Reshaping a nanobody against an ArnR1-like winged helix-turn-helix protein

The surface covered by this nanobody belongs to an ArnR1-like winged helix-turn-helix domain-containing protein from Aquificales. It is built from helices and neighbouring loops, with aromatic and aliphatic side chains lying among charged ones. Every structure and binding outcome described here comes from prediction, and none from measurement.

The target sequence, which may be one domain of the protein, is: MEKVDKQINALILKFLDKMGNEGLTIAFIEGLLYDWHLFPDRHHLMNVNIRYLVNKHYIEPKSNHPILDDAMKFRITPKGKALLKKEFIDANIDLEI

The starting nanobody is: QVQLQESGGGLVQPGGSLTLSCAASGYTSSPIVMGWFRQAPGKENEGVAAIIPEFGDTTYADSVKGRFTISRDNAKDTVYLRMNSLKPEDTAIYYCASKVFDSSGGRFSDYWGQGTQVTVSS

Here is the predicted structure of the unmutated complex.
């Protein structure tokens, strides 16, 4: 996984942690990342990052819909919060301050 | 009402340094991101640097990485942009901006300063 993707993974977790159970859609998270023109606007980037975070159970969809899409809200899990607290390490999540 | 006020802009020679300041007041909720944008004549507004106040994480545009440093004074609601090794292509109006989440309405609000001119000219 590219270094920028590891940083984006961490930002996604931090934004979702701030939102708690309300969560955010993928489309909204992309807006937060790209409104500042600091990251490339790539749909593949979000598909890679969101799928990794879901597969690791750091985030979960708020609905039981079987297909991930940009309108679905996601929220951070207790495992994702534990990662943010540095209770364990994931090489694909760059928590550097 | 939220107010952002930039200062520290001016004329500087190539290779020089400036530090921009952004004093903020009137927040009812902590901003989720604060930072600097710039707009050169005839170009679109672009993000320069951002900081996430809760975590201290910073991000930079590739064109300024290694030359610019964003920081925040936790006690004063002030964000700084220290600009080193300035180039003519850094000439722009620099805007302080913040994004605040209003949980009561489930909405984000964006706040912008008036801008400060930075001119890099030999």
């Amino acid at each position: 996984m590219e270094k920028v993707d590891k940083q984006i993974n961490a930002l996604i977790l931090k934004f979702l942690d701030k939102m708690g159970n309300e969560g955010l859609t993928i489309a909204f998270i992309e807006g937060l990342l790209y409104d500042w023109h600091l990251f490339p606007d790539r749909h593949h980037l979000m598909n890679v990052n969101i799928r990794y975070l879901v597969n690791k159970h750091y985030i979960e969809p708020k609905s039981n819909h079987p297909i991930l899409d940009d309108a679905m809200k996601f929220r951070i899990t207790p495992k994702g919060k534990a990662l943010l607290k540095k209770e364990f390490i994931d090489a694909n999540i760059d928590l550097e301050i | 009402q939220v107010q952002l006020q930039e200062s520290g802009g001016g004329l500087v020679q190539p290779g020089g340094s400036l530090t921009l300041s952004c004093a903020a007041s009137g927040y009812t909720s902590s901003p989720i991101v604060m930072g600097w944008f710039r707009q050169a004549p005839g170009k679109e507004n672009e993000g320069v640097a951002a900081i996430i106040p809760e975590f201290g994480d910073t991000t930079y545009a590739d064109s300024v990485k290694g030359r610019f440093t964003i920081s925040r004074d936790n006690a004063k609601d002030t964000v700084y942009l220290r600009m080193n090794s300035l180039k003519p292509e850094d000439t722009a109006i620099y805007y302080c901006a913040s994004k605040v989440f209003d949980s009561s309405g489930g909405r984000f609000s964006d706040y912008w300063g008036q801008g400060t001119q930075v001119t890099v000219s030999s």

Residues are numbered sequentially along each chain, not by an antibody scheme. Mutations are always in the binder, and each variant is compared with the reference, the best design up to that point.

The first variant puts leucine in place of Ala97 in CDR3. The starting design has no reliable pose on the target, so the alanine has no known partners. This binder is predicted to underperform the reference. Its pose is also unresolved, leaving no contacts to explain the decline, and the starting design remains the reference.

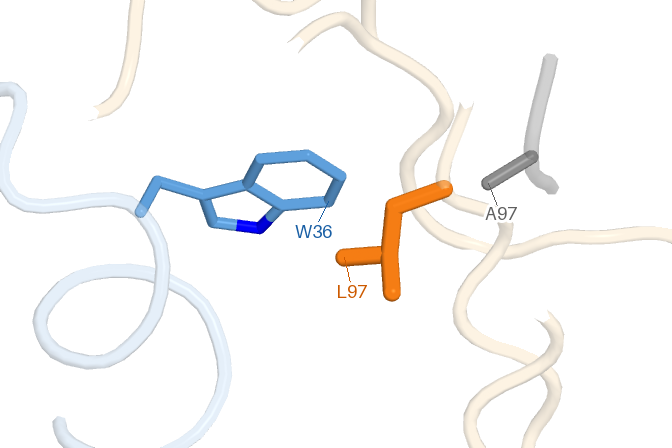
Leucine in place of Ala97 beside target Trp36, with the old side chain in gray, the new one in orange and target residues in blue. The close-ups each come from a single predicted structure, whose polar contacts are dashed; the text follows the consensus of the predictions, so the two can differ.

Next come methionine in place of Ala50 and tryptophan in place of Glu54, both in CDR2 and both still without assignable contacts. In the prediction, this variant seems to bind more strongly than the reference. A defined pose appears, with Met50 against target Trp36, Leu38 and Phe39, and Trp54 against target Phe15 and Lys18. The larger nonpolar side chains plausibly anchor CDR2 at separate spots, though their shares cannot be told apart here. Both are carried forward.

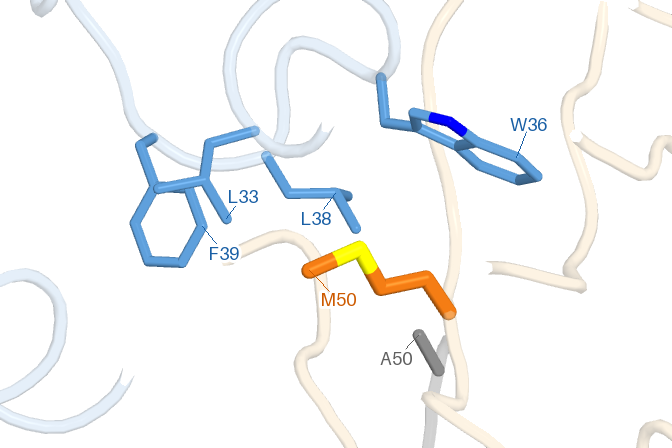
Methionine in place of Ala50, with target Leu33, Trp36, Leu38 and Phe39.

Another CDR2 variant has asparagine in place of Thr59, which lies against target Leu38 and Phe39. In silico, this should leave affinity about the same. Asparagine keeps Leu38 and loses Phe39, while binder Lys99 picks up target Asp35. Perhaps neither small polar residue gets much from this greasy patch. Threonine stays.

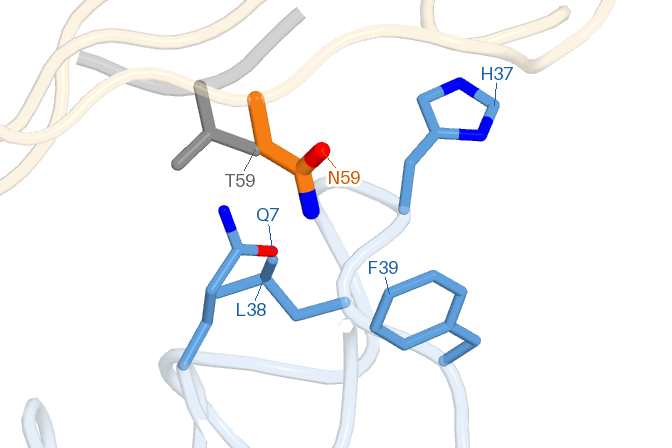
Asparagine in place of Thr59, with target Gln7, His37, Leu38 and Phe39.

Now phenylalanine goes in place of Trp54, whose indole rests on target Phe15 and Lys18. If this mutation is made, predicted binding is far poorer. The model no longer settles on a pose, which suggests that an aromatic ring alone is not enough and that the broader indole matters. Tryptophan is retained.

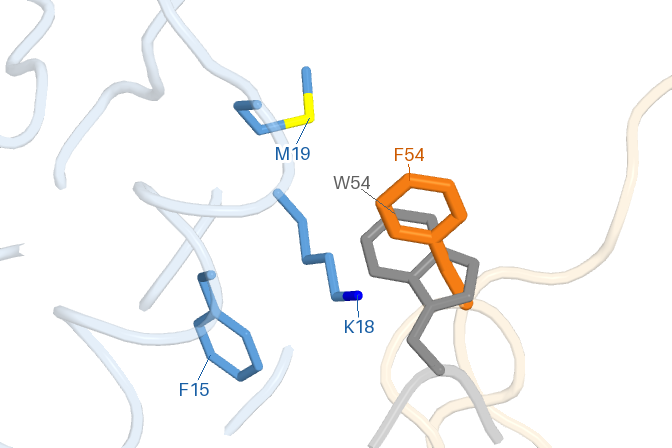
Phenylalanine in place of Trp54, with target Phe15, Lys18 and Met19.

The following variant carries threonine in place of Asp57, a CDR2 residue that touches target Leu11 and Ile97 and forms a salt bridge with target Lys14. With threonine, computed binding comes out stronger than for the reference. Only the Ile97 contact survives. Holding a carboxylate beside nonpolar residues may cost more in lost hydration than the salt bridge repays. Thr57 joins the reference.

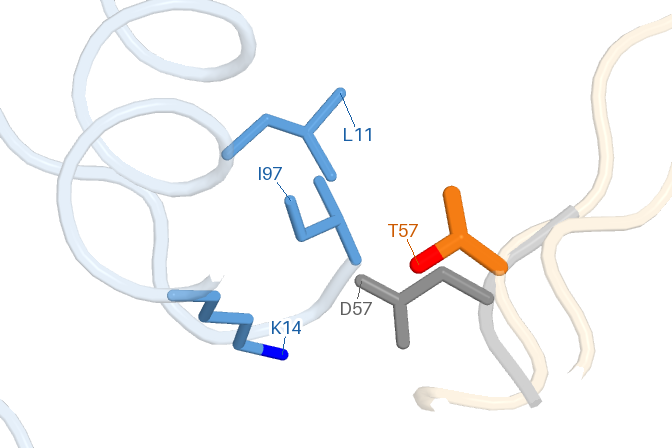
Threonine in place of Asp57, with target Leu11, Lys14 and Ile97.

Two mutations follow together: phenylalanine in place of Ile52, which contacts target Leu11 and Phe15 from CDR2, and tyrosine in place of Lys99, which contacts target Trp36 from CDR3. This binder is predicted to fall far short of the reference. It has no dependable pose. Either rigid ring could crowd a site that suits an aliphatic chain, but the pairing hides which, and neither is kept.

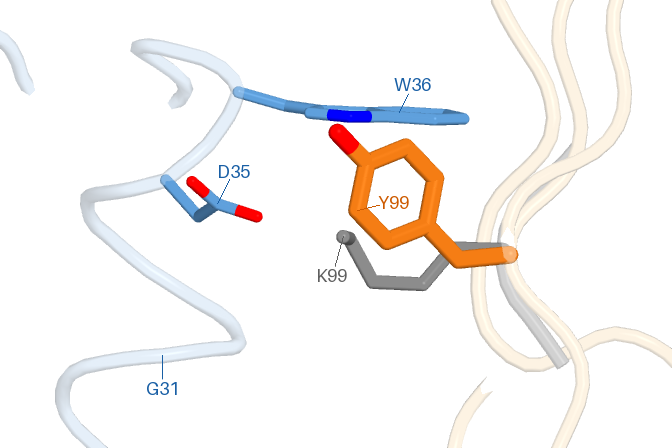
Tyrosine in place of Lys99, laid onto the earlier design's pose, with target Gly31, Asp35 and Trp36.

Serine is then tried in place of Trp54, the partner of target Phe15 and Lys18. It seems from the modelling that this variant binds far less strongly than the reference. Again no pose can be trusted. Serine offers almost no nonpolar surface, so the result fits the idea that this site needs a broad ring. Trp54 stays.

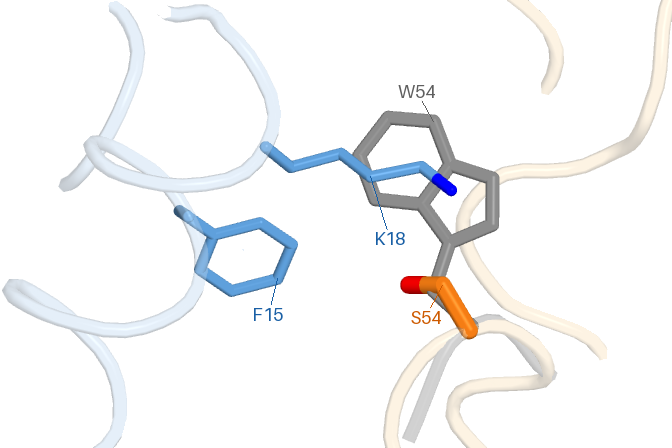
Serine in place of Trp54, laid onto the earlier design's pose, with target Phe15 and Lys18.

The next variant combines phenylalanine in place of Thr59, now touching only target Leu38, with glycine in place of Phe108, a CDR3 residue lying on target Phe28 and Leu32. In silico, the pair should raise affinity greatly. Phe59 reaches both Leu38 and Phe39, while Gly108 only grazes Phe28. Binder Phe101 gains target Leu24, and binder Asp110 leaves target Trp36. The new ring may cover the loop patch better while glycine lets CDR3 resettle. Both mutations enter the reference.

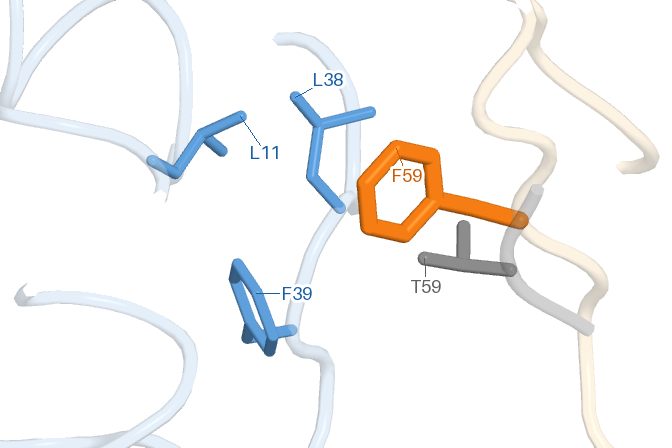
Phenylalanine in place of Thr59, with target Leu11, Leu38 and Phe39.

Putting threonine back in place of Phe59, which spans target Leu38 and Phe39, separates that pair. If this reversal is made, binding is expected to be poorer. Threonine holds Leu38 but misses Phe39. Since Gly108 is unchanged, the phenylalanine makes a contribution of its own, probably through fuller nonpolar packing, and it is kept.

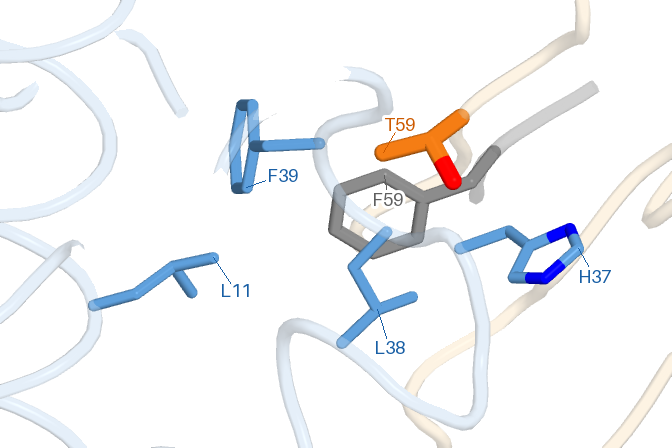
Threonine in place of Phe59, with target Leu11, His37, Leu38 and Phe39.

Another reversal puts alanine in place of Met50, which sits on target Trp36 and Leu38, and glutamate in place of Trp54, which sits on target Phe15 and Lys18. With both, modelled binding comes out weaker than for the reference. Ala50 hardly reaches its partners. Glu54 forms a salt bridge with Lys18 but gives up Phe15, and binder Phe101 also meets Lys18. The ion pair apparently cannot make up for the lost packing, so the reference stands.

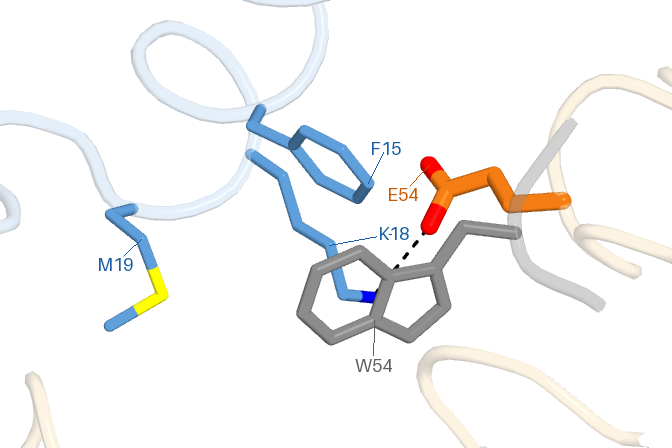
Glutamate in place of Trp54, with target Phe15, Lys18 and Met19.

In CDR1, serine goes in place of Ile32, which nestles among target Phe15, Phe28 and Leu32. This binder is predicted to underperform the reference by a wide margin. Serine retains only a glancing contact with Leu32. The branched isoleucine probably fills a hydrophobic hollow that a small hydroxyl side chain leaves empty. Ile32 is retained.

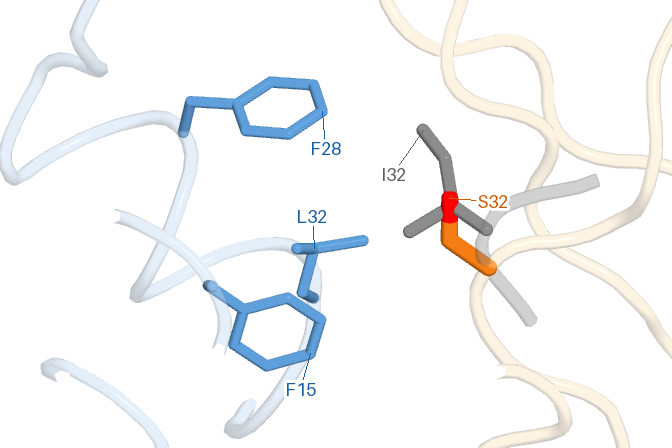
Serine in place of Ile32, with target Phe15, Phe28 and Leu32.

A further variant has alanine in place of Met50 and threonine in place of Phe59, residues that between them cover target Trp36, Leu38 and Phe39. The prediction suggests that it binds far less strongly than the reference. Both replacements touch only Leu38. Binder Ile52 shifts from target Leu11 to Leu38, while binder Val33 and Thr57 lose target Leu32 and Ile97, respectively. The drop exceeds that for Thr59 alone, implying that Met50 also helps seat the binder. Neither mutation is kept.

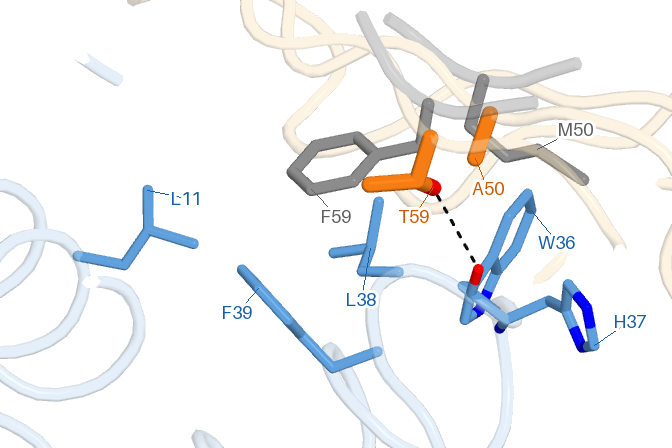
Threonine in place of Phe59 and alanine in place of Met50, with target Leu11, Trp36, His37, Leu38 and Phe39.

Next are tyrosine in place of Thr57, which contacts target Ile97, and leucine in place of Ser98, a CDR3 residue that brushes target Trp36. In silico, these should lower affinity. Tyr57 keeps Ile97, adds target Leu11 and Lys14, and hydrogen bonds to the lysine. Leu98 still only brushes Trp36, which binder Asp110 now touches again. These richer contacts do not explain the decline, and both mutations are dropped.

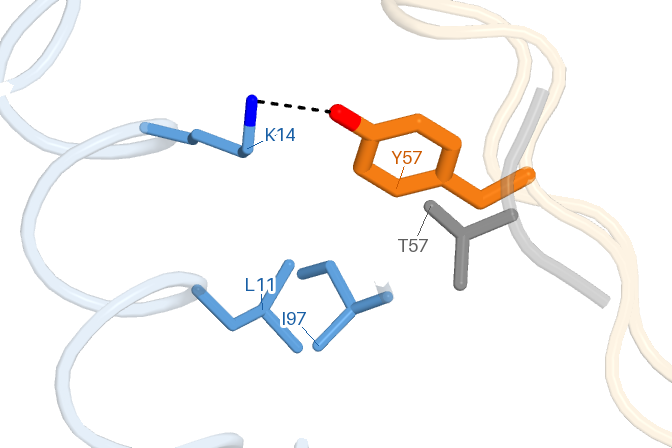
Tyrosine in place of Thr57, with target Leu11, Lys14 and Ile97.

Glutamate is then tried alone in place of Thr57, the neighbour of target Ile97. If it is introduced, computed binding is far poorer. Glu57 keeps Ile97 and forms a salt bridge with target Lys14, while binder Met50 gains target Phe39 and binder Ile52 loses target Leu11. Both acids tried here pair with Lys14 and both trail threonine, suggesting that negative charge suits this partly nonpolar spot badly. Thr57 stays.

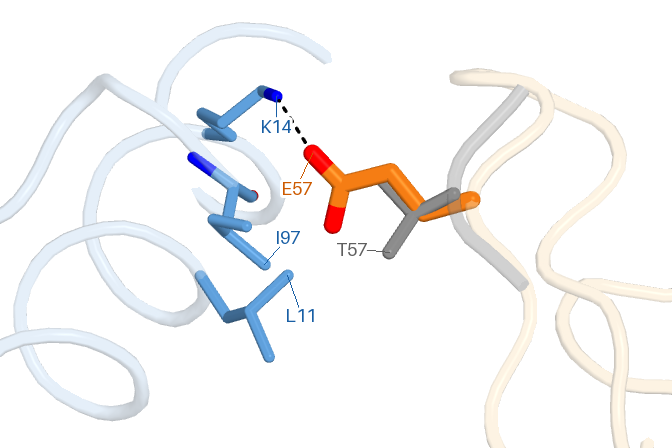
Glutamate in place of Thr57, with target Leu11, Lys14 and Ile97.

A CDR3 variant has valine in place of Gly108 and valine in place of Asp110, residues that only skim target Phe28 and Trp36, respectively. With the two valines, predicted binding comes out weaker than for the reference. Val108 presses on Phe28, Val110 finds no lasting partner, and binder Lys99 hydrogen bonds to the backbone of target Gly31. However, binder Ile32 loses Phe28 and binder Phe101 loses target Leu24. Bulk at 108 may displace better contacts, although the mutation at 110 could also be responsible. The reference is unchanged.

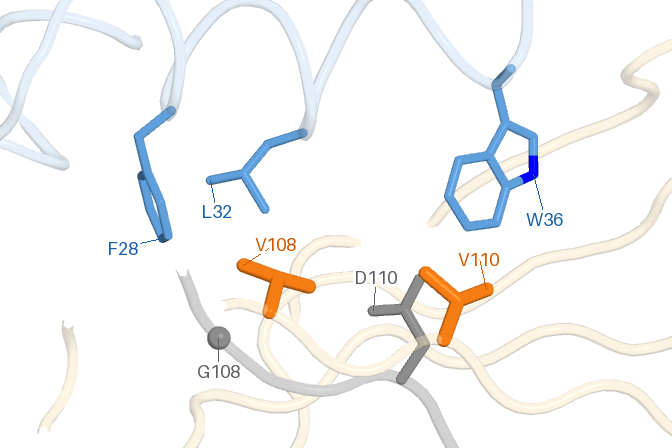
Valines in place of Gly108 and Asp110, with target Phe28, Leu32 and Trp36.

Back in CDR2, tyrosine goes in place of Met50, which contacts target Trp36 and Leu38, and valine in place of Phe55, which lies across target Leu11, Lys14 and Phe15. This binder is expected to perform far below the reference. No convincing pose remains. Tyrosine may be too rigid for its site, valine too short for its own, or both. Neither is carried forward.

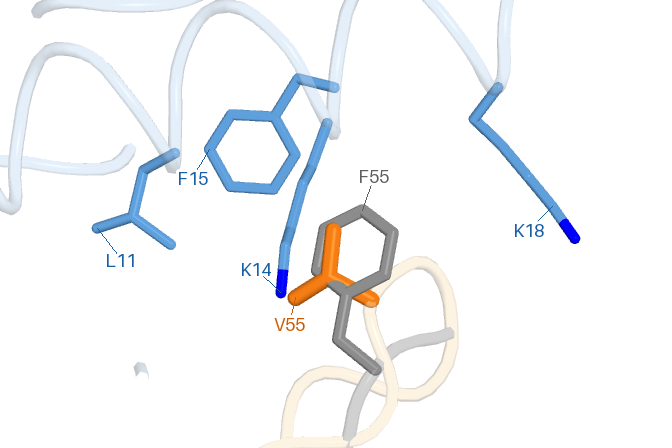
Valine in place of Phe55, with target Leu11, Lys14, Phe15 and Lys18.

Another variant puts leucine in place of Phe101, a CDR3 residue resting on target Met19, Leu24 and Phe28. According to the model, it seems to bind more strongly than the reference. Leucine keeps Met19 and Phe28 and lets go of Leu24. The contacts alone do not account for the gain, though a smaller hydrophobic side chain may fit more comfortably. Leu101 becomes part of the reference.

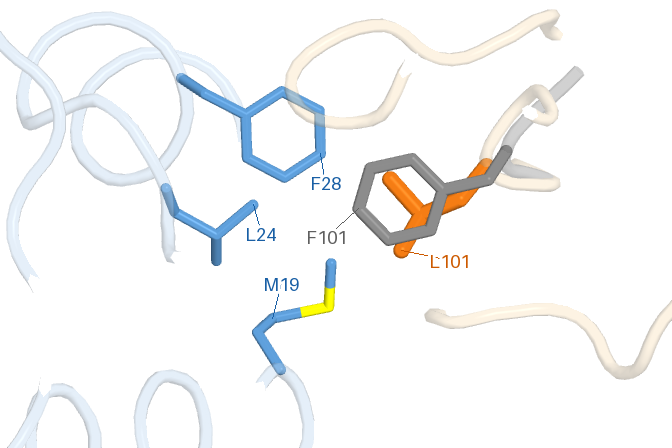
Leucine in place of Phe101, with target Met19, Leu24 and Phe28.

Glutamate now goes alone in place of Trp54, which still covers target Phe15 and Lys18. In silico, this should lower affinity sharply. Glu54 makes no persistent contact, and the disturbance spreads: binder Ile32 trades target Phe28 for Lys18, binder Val33 loses target Leu32, and binder Ile52 loses Phe15. The indole therefore appears to hold neighbouring contacts in register, and it stays.

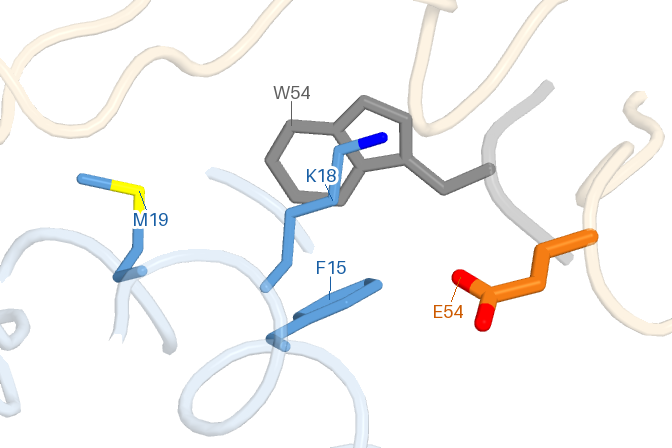
Glutamate in place of Trp54, with target Phe15, Lys18 and Met19.

Then come isoleucine in place of Val33, which contacts target Leu32 and Trp36 from CDR1, and leucine in place of Ala97, which also contacts Trp36. If both mutations are made, predicted binding is poorer. Both residues still touch Trp36, but Ile33 swaps Leu32 for target Leu38. Binder Phe37 gains target His37 and binder Phe59 gains target Leu11 and Ile97, while binder Ile52 and Phe55 lose Leu11. Extra bulk around Trp36 may tilt the binder, consistent with the earlier decline for Leu97 alone. Neither mutation is kept.

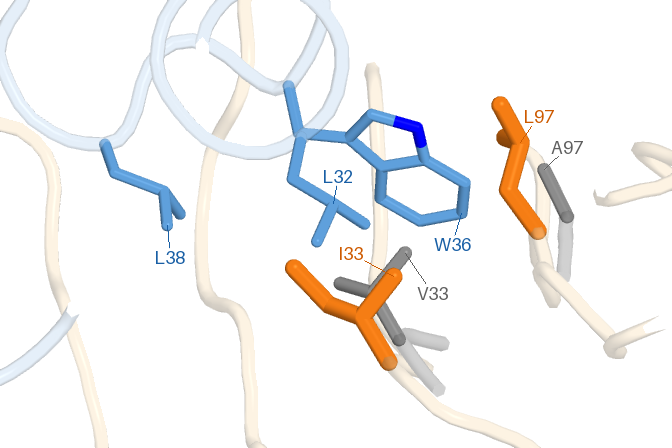
Isoleucine in place of Val33 and leucine in place of Ala97, with target Leu32, Trp36 and Leu38.

The best design overall carries Met50, Trp54, Thr57, Phe59, Leu101 and Gly108. It has a confidently modelled interface and is predicted to bind far better than the starting nanobody.

Its sequence is: QVQLQESGGGLVQPGGSLTLSCAASGYTSSPIVMGWFRQAPGKENEGVAMIIPWFGTTFYADSVKGRFTISRDNAKDTVYLRMNSLKPEDTAIYYCASKVLDSSGGRGSDYWGQGTQVTVSS

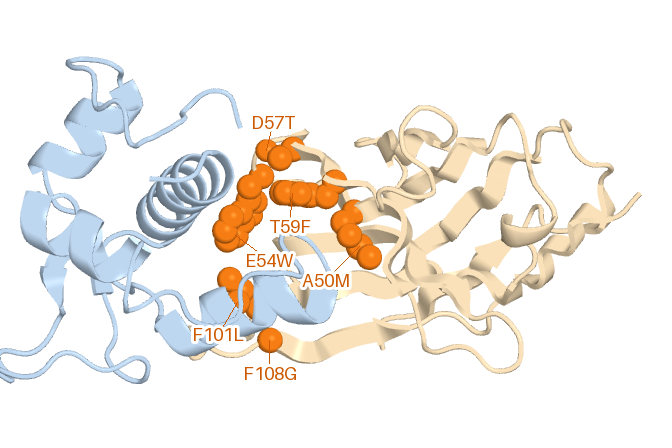
The whole final complex, with the target in pale blue, the binder in pale orange and the side chains that differ from the start as orange spheres.

The predictions favor a binder that covers this target with well-fitted nonpolar side chains. Along the helix bearing target Leu11, Lys14, Phe15 and Lys18, they favor tryptophan at binder position 54, flanked by Ile52 and Phe55, which were mutated only in pairs. Target Trp36, Leu38 and Phe39 are best served by flexible Met50 and aromatic Phe59. Binder Val33, Ala97, Lys99 and framework Phe37 also surround Trp36, and the backbone of framework Gly47 hydrogen bonds to target His37. Around target Phe28, the preference is for branched aliphatic residues at 32 and 101, with glycine at 108. Small, neutral threonine suits position 57, beside target Ile97.

The same predictions argue against shrinking the side chains at binder positions 32, 50, 54 and 59, against adding bulk around target Trp36, and against placing acids at 54 or 57 to pair with the target's lysines. On this surface, a snug hydrophobic fit is predicted to count for more than an added salt bridge or a longer list of contacts.